Redesigning a nanobody against a Plasmodium vivax Vir protein

The target, a Vir protein from Plasmodium vivax, has this sequence: MQFINTDLSDLPAWVANEKLKENATTYKYSSYYNEVYDIEKKYKLNSDLFKNLSKNIWWVHQEDAATDEFVKKRCYDLNYWLCDEVYNKLKAYGLEGDLENVIRRIHSVWTKIVEKEIPYKDYKCYPDDKLIFNMSYLKDIKDLFDFFEDFASTKRDIIANTEEACLKYQTHVKKRVLFVKDILMIMKNIAQQVFCSN

The binder is a nanobody, and it starts as: EVQLQASGGGLVQAGGSLRLSCAASRSIRLYYRSGWYRQAPGKQRELVASISSGGRTKYPDSVKGRFAISRDNAENTVYLQMNSLKPEDTAVYYCNTRTFSGAEFWGQGTQVTVSS

A model of the two together, with the target as the first chain:
Amino acid sequence: MQFINTDLSDLPAWVANEKLKENATTYKYSSYYNEVYDIEKKYKLNSDLFKNLSKNIWWVHQEDAATDEFVKKRCYDLNYWLCDEVYNKLKAYGLEGDLENVIRRIHSVWTKIVEKEIPYKDYKCYPDDKLIFNMSYLKDIKDLFDFFEDFASTKRDIIANTEEACLKYQTHVKKRVLFVKDILMIMKNIAQQVFCSN
Amino acid sequence: EVQLQASGGGLVQAGGSLRLSCAASRSIRLYYRSGWYRQAPGKQRELVASISSGGRTKYPDSVKGRFAISRDNAENTVYLQMNSLKPEDTAVYYCNTRTFSGAEFWGQGTQVTVSS
């Protein structure tokens, strides 16, 4: 059987990740910048990082008619995006050992923005410092979560690697439940709905 | 919840042009994709153009090269430019926005009639 080559750049997960990568055109929550100014200068984090984080915090709270699964997926995507951005900037200067300290400072400001600026809602996206555990493992989970989002949303356009994705999912469930348990439970619900029968 | 209002339909001679507008109560770039569909009497509703949040467009072969979808983020509006219109393009045209969670929101239809 031949795999059908689909244009992955049009799938929901890819489009959402590109939204997170876009440079902000306006400065959301700019009054909070003074709380991260010192670490941004100390670690050469680029003045656009917090501007883009602020836009992304705003954006992930704009989703209408979302299920819990998709809201939690967007919040995972934002948490991953921040960790990935900071890690890569620190790595460029050999400072990746400071990742946890830098992220916790940024998380403190993110929490303030959510508590003070995001209107009352059933769901708010808070930072999750448990995701700073292992960047390679976070990427594996991210890739699986993106695959399940795209499959659940389109159902007809993703044929390739379904069995491999199910095997990766089952492996992570068995080995790494403790620090990503909520995320794996979301994927379990999606996998049960769509195709991962043993 | 996004509210959509389509306008700009009307009567036009074959070979003519029309521009449809879909005004949204929020920026359509917040969502996964927006698009235009049409439905002629006795037929199923069909996609005629879509634009993703990232700006990628899609068209069926029946309108490719004649129709162009675009958006104006400052006005929260999606446009459909329809050129070289044919009688077969006669239909009610609907705009739509799809969220990342899979929800769909539809505008009211606007009638397009192309006389021979």

The site on the target is mostly helical. It includes an acidic stretch at Asp7 and Asp10, a nonpolar patch around Pro12, Val15, Trp58 and Trp59, the charged neighbors Lys19 and Glu22, and an acidic loop carrying Glu63 and Asp64, followed by Phe70. All three of the nanobody's binding loops, CDR1, CDR2 and CDR3, touch it. Residues are numbered sequentially along each chain, not by an antibody scheme.

All structures and effects on binding here are computed, from a model's judgment of each predicted interface, and none is measured. Each variant is built on the running best, initially the starting design, and compared with it.

The first variant is S53M/S101F. The binder's Ser53, in CDR2, grazes the target's Val15 and Lys19. Its Ser101, in CDR3, makes hydrogen bonds involving the backbone at Glu63 and Ala65 and rests against Ala66 and Phe70. Predicted affinity is far lower, so the starting design stays. The variant cannot be placed reliably on the target. Both changes add bulk, so crowding is possible, but neither can be singled out.

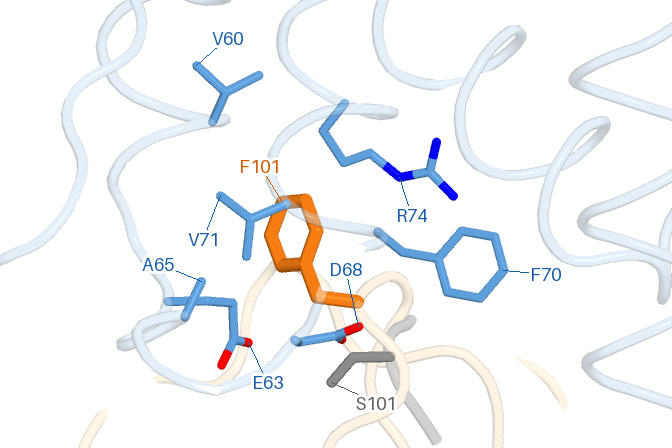
S101F near the target's Glu63, Ala65 and Phe70, with the old side chain gray, the new one orange and target residues blue. These views use one predicted model apiece and draw its polar contacts as dashes; some don't hold up in repeat predictions, and the text doesn't count them.

In G54E/S101Q, the binder's Ser101 and its contacts with the Glu63 loop are again involved, along with Gly54 in CDR2, which has no consistent partner. This variant ranks far worse and is dropped. No dependable pose emerges. Adding a negative charge against an already acidic site may be unhelpful, though the glutamine could equally be responsible.

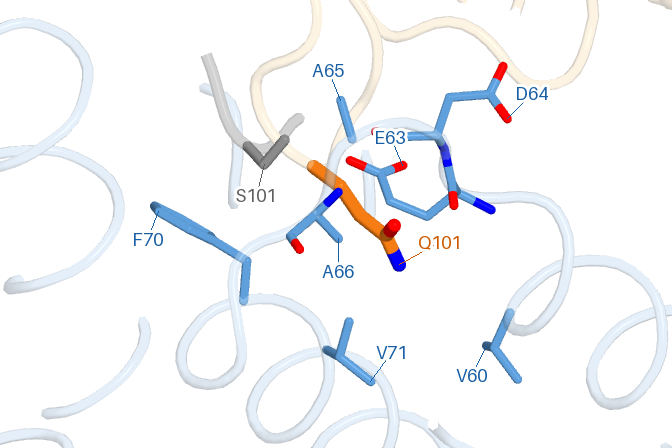
S101Q, laid onto the earlier design's pose, near the target's Glu63, Ala66 and Phe70.

R29E/Y31L alters CDR1. The binder's Arg29 forms a salt bridge with Glu22 and a backbone hydrogen bond with Lys19, whose positive charge lies close to its own. Tyr31 hydrogen-bonds to the target's Asp64. Computed binding falls sharply, and neither change is kept. The pose is too uncertain to interpret, but leucine has no side-chain donor for Asp64, and glutamate cannot pair with Glu22.

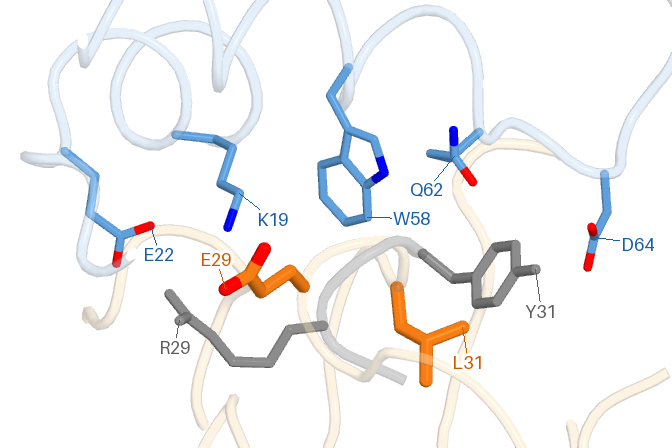
R29E/Y31L with the target's Lys19, Glu22 and Asp64.

Y31W/S53I replaces the binder's tyrosine that bonds to Asp64 and its serine at the edge of Val15 and Lys19. The pair is predicted to bind far worse and is discarded. Again there is no trustworthy complex. Tryptophan can donate a hydrogen bond, but from a different place than tyrosine's hydroxyl, and isoleucine may need more room than it has.

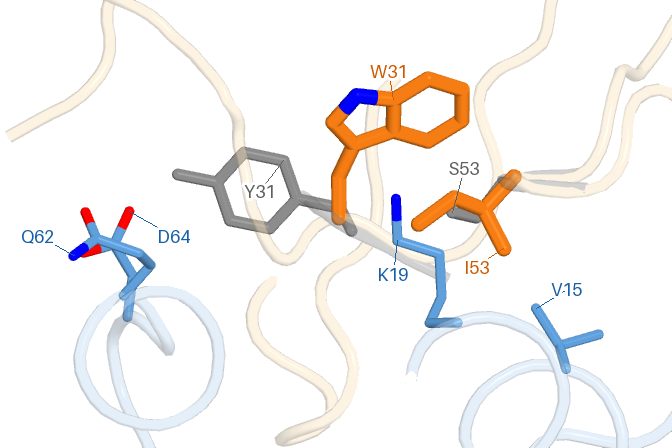
Y31W/S53I, laid onto the earlier design's pose, with the target's Val15, Lys19 and Asp64.

G54L/S101R changes the binder's unengaged Gly54 and its Ser101, which lies along Glu63, Ala65, Ala66 and Phe70. It ranks better and becomes the running best. Leu54 now lies against the target's Val15, Glu18 and Lys19, while Arg101 forms a salt bridge with Glu63 and touches Ala66 and Asp68. Elsewhere in the binder, Ser53 and Phe100 gain hydrogen bonds to Lys19 and Ser153 respectively, and Phe105 leaves Asp64. Leucine plausibly covers unused surface and arginine complements the acidic loop, but their contributions cannot be separated.

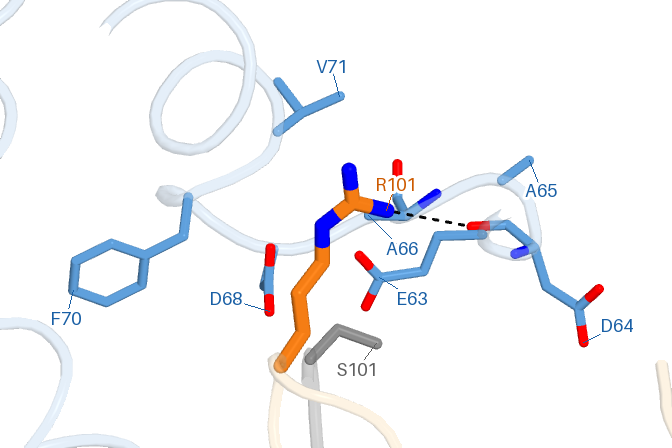
S101R with the target's Glu63, Ala66, Asp68 and Phe70.

I28L/R29D returns to CDR1, where Ile28 makes no lasting contact and Arg29 sits between the target's Glu22 and Lys19. Computed binding goes up, and both changes are carried forward. Asp29 forms a salt bridge with Lys19 and a backbone hydrogen bond with Trp59, although the binder's Ser53 loses its bond to Lys19 and Arg101 leaves Asp68. Leu28 still has no steady partner, so turning repulsion with Lys19 into attraction is the likelier explanation. Charge alone may not suffice, since glutamate here fared badly, albeit alongside Y31L.

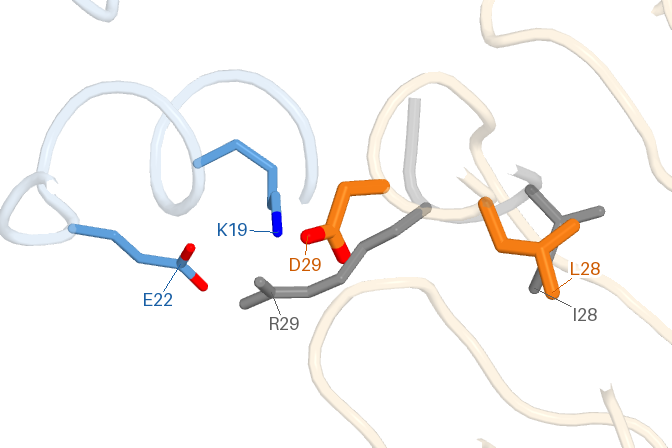
I28L/R29D beside the target's Lys19 and Glu22.

S53F/R56K makes two changes in CDR2. In the running best, Ser53 rests on the target's Lys19 and Arg56 hydrogen-bonds to its Ser9. Predicted affinity is much lower, and the running best stands. No reliable pose is found. A phenyl ring may be too large beside Lys19, and lysine keeps arginine's charge without its reach or its broad hydrogen-bonding group.

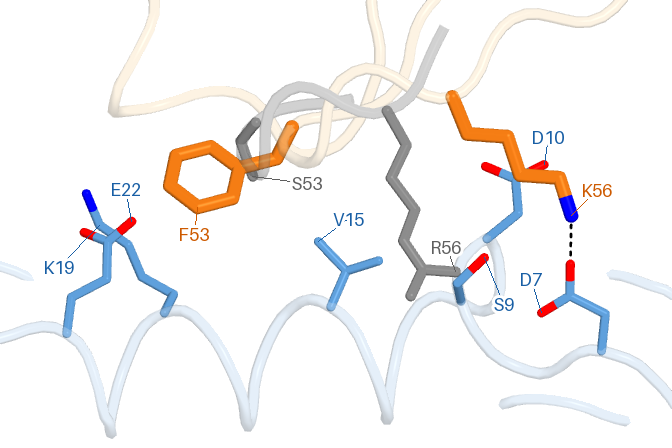
S53F/R56K with the target's Asp7, Ser9, Asp10 and Lys19.

For Y31F/S53P, the binder residues replaced are Tyr31, now only brushing Asp64, and Ser53, against Lys19. The variant ranks far worse and is set aside. Its placement is uncertain, leaving only chemistry to go on: phenylalanine lacks the hydroxyl that can bond to Asp64, while proline restricts the backbone and could reshape CDR2.

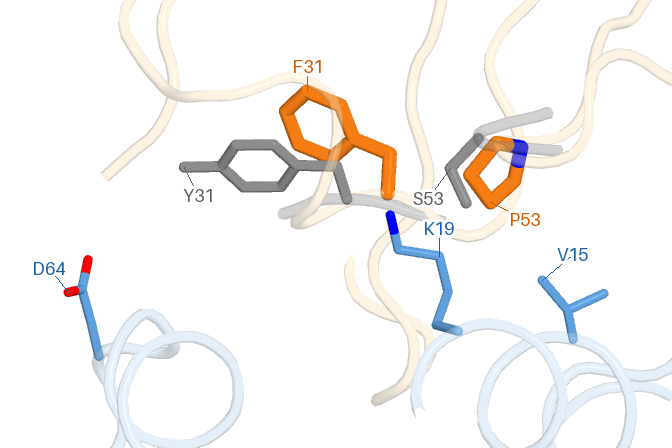
Y31F/S53P with the target's Val15, Lys19 and Asp64.

S53I/R101K replaces the binder's Ser53, on Lys19, and Arg101, which in the current model touches Ala66 and Phe70 and bonds to the Phe70 backbone. Computed binding drops steeply, so both changes are rejected. The new contacts look reasonable: Ile53 touches Lys19 and Trp59, and Lys101 pairs with Asp68 while staying on Phe70. The binder's Arg56 also gains a salt bridge to Asp10. CDR1, however, loses contacts from Arg26 to the Gln62 backbone, Leu30 to Trp58 and Tyr32 to Asp10. Local gains may come at the cost of seating that loop properly.

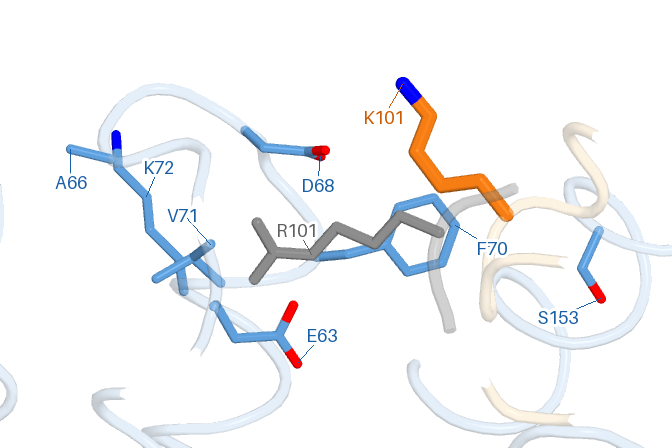
R101K with the target's Glu63, Ala66, Asp68 and Phe70.

In L30Y/S52N, the outgoing residues are CDR1's Leu30, nestled against the target's Trp58 and Gln62, and CDR2's Ser52, which scarcely reaches Asp10. This variant is predicted to bind worse and is not kept. Asn52 gains a hydrogen bond to Asp10, while Tyr30 stays on Gln62 but exchanges Trp58 for Trp59. The ring may fit less well than leucine, though the asparagine's effect is unknown.

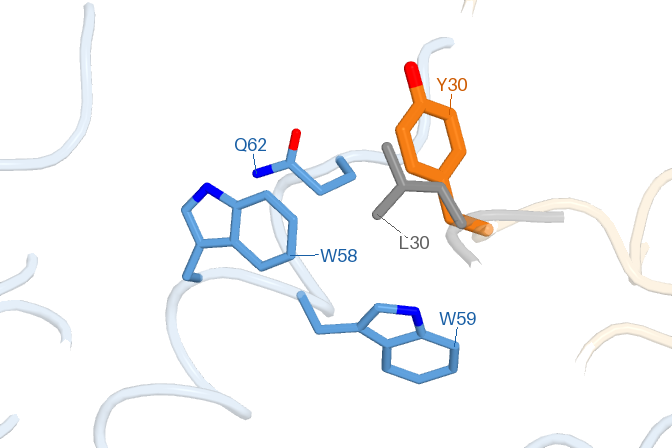
L30Y with the target's Trp58, Trp59 and Gln62.

L30W/Y32W changes that same leucine on Trp58 and Gln62, plus the binder's Tyr32, which bonds to the Asp10 backbone and covers Asp10, Leu11, Pro12 and Val15. Predicted affinity is lower, leaving the running best in place. Trp32 preserves most of tyrosine's contacts and reaches Thr154, and Arg101 regains Asp68. Trp30, like Tyr30, moves from Trp58 to Trp59. The repeated pattern suggests that a large ring cannot sit where leucine does.

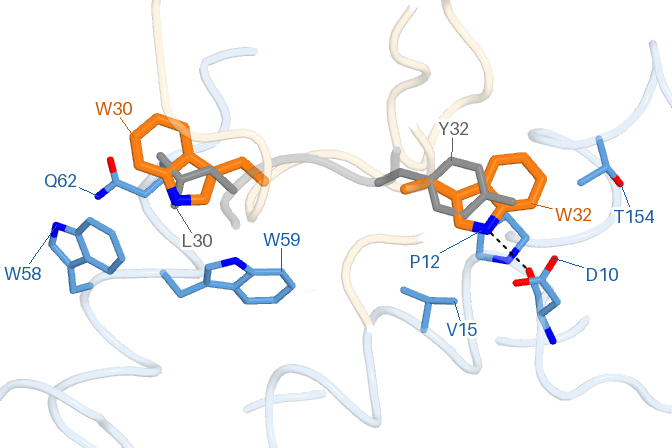
L30W/Y32W with the target's Asp10, Pro12, Val15, Trp58 and Trp59.

D29E/F100E involves the binder's Asp29, paired with Lys19 and backbone-bonded to Trp59, and Phe100 in CDR3, which lies on Pro12, Val15, Ala16 and Trp59 and makes a backbone bond with Ser153. It ranks far worse and is dropped. No convincing pose remains. Putting a charge into Phe100's nonpolar surroundings is probably costly, but both variants with Glu29 have fared badly, so the longer acid may contribute.

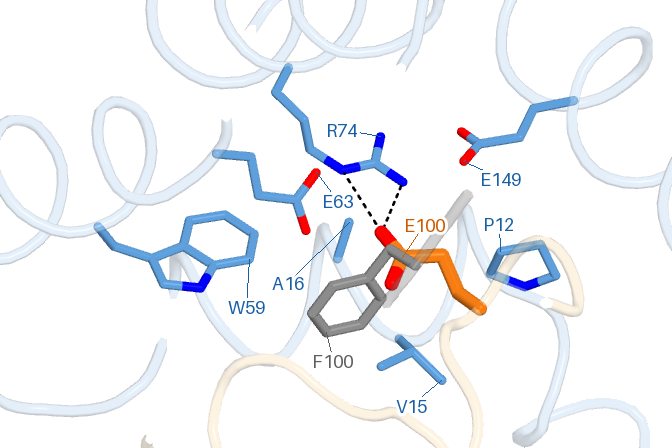
F100E with the target's Pro12, Val15, Ala16 and Trp59.

L30Q/R56W swaps out the binder's leucine on Trp58 and Gln62 and its arginine bonded to Ser9. The result is predicted to bind much worse, and the running best is unchanged. Without a reliable complex the cause is unclear. Glutamine makes a hydrophobic contact polar, and tryptophan removes a positive charge near the target's Asp7 and Asp10.

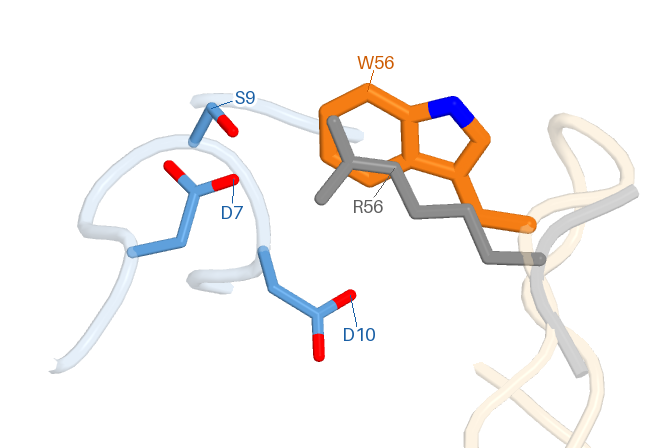
R56W with the target's Asp7, Ser9 and Asp10.

S53V/G102L changes the binder's Ser53, against Lys19, and Gly102 in CDR3, which just skims Ser153. Predicted affinity is higher, making this the new running best. Val53 stays on Lys19, and Leu102 settles against Ser153. The binder's Thr99 gains a hydrogen bond to Glu63 and Phe100 reaches Phe70, while Asp29 loses its bond to Trp59 and Tyr32 its packing on Asp10. CDR3 may simply be better seated. Compact valine seems tolerated where methionine, isoleucine, phenylalanine and proline may not be, but it need not be the source of the gain.

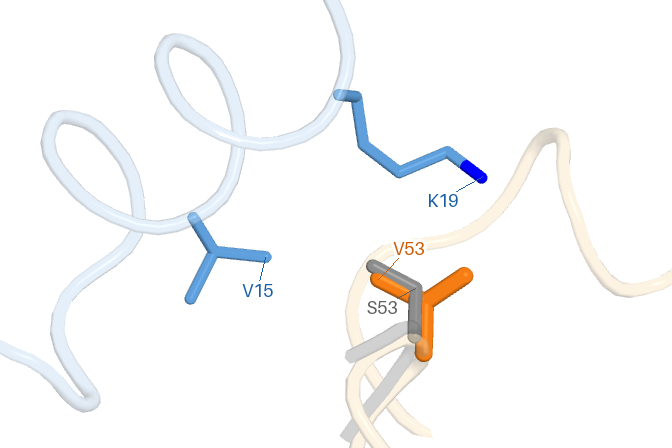
S53V beside the target's Val15 and Lys19.

Y32D/R56T replaces the binder's Tyr32, bonded to the Asp10 backbone and covering Leu11, Pro12 and Val15, and Arg56, which now pairs with Asp7 and touches Asp10. Computed binding goes far down, and the changes are discarded. Asp32 hardly reaches Val15, Thr56 has no stable partner, and the nanobody shifts. Its Asp29 and Leu54 pick up contacts, but Val2, Arg26 and Leu30 lose theirs with Asp64, Gln62 and Trp58 respectively. Losing both an aromatic cover and a positive charge beside this acidic stretch probably unsettles the whole interface.

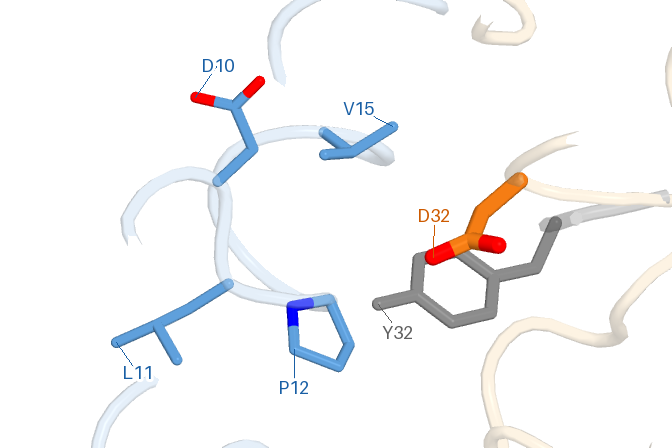
Y32D with the target's Asp10, Leu11, Pro12 and Val15.

The overall best design carries I28L/R29D/S53V/G54L/S101R/G102L. It ranks far better than the start, and its interface is predicted with confidence. Its sequence is: EVQLQASGGGLVQAGGSLRLSCAASRSLDLYYRSGWYRQAPGKQRELVASISVLGRTKYPDSVKGRFAISRDNAENTVYLQMNSLKPEDTAVYYCNTRTFRLAEFWGQGTQVTVSS

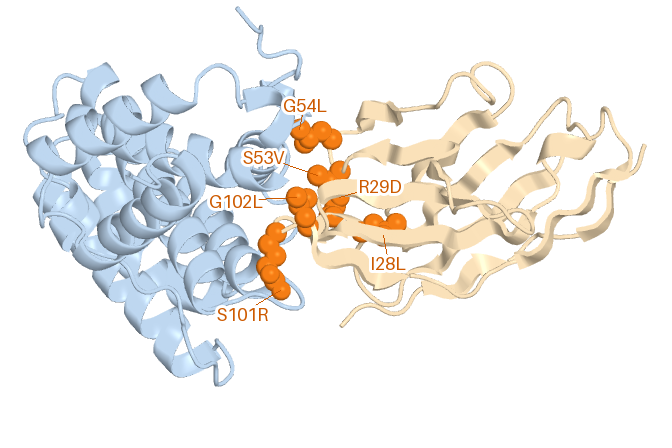
The final complex, with the target pale blue, the binder pale orange and side chains that differ from the start as orange spheres.

The predictions favor a binder with a hydrophobic center and matched charges around it, although paired changes make each single-position preference an inference. The center is the binder's Tyr32 and Phe100, covering the target's surface around Val15, with Leu30 against Trp58 and Gln62. Around it, the binder's Arg33, Arg56 and Lys58 meet Asp7 and Asp10, while Arg26 and the Tyr31 hydroxyl meet Asp64. A short acid suits binder position 29, facing Lys19, and arginine suits 101, along the Glu63 loop. Leucines at 54 and 102 reach surface that glycine leaves largely unused, and position 53 appears to need something small, such as serine or valine.

The predictions argue against acids at binder positions 32 and 100, large rings or glutamine at 30, bulk or proline at 53, and replacing Tyr31 or Arg56. Even lysine for arginine is not a safe swap here, and a new contact seems worth little if it pulls CDR1 out of place.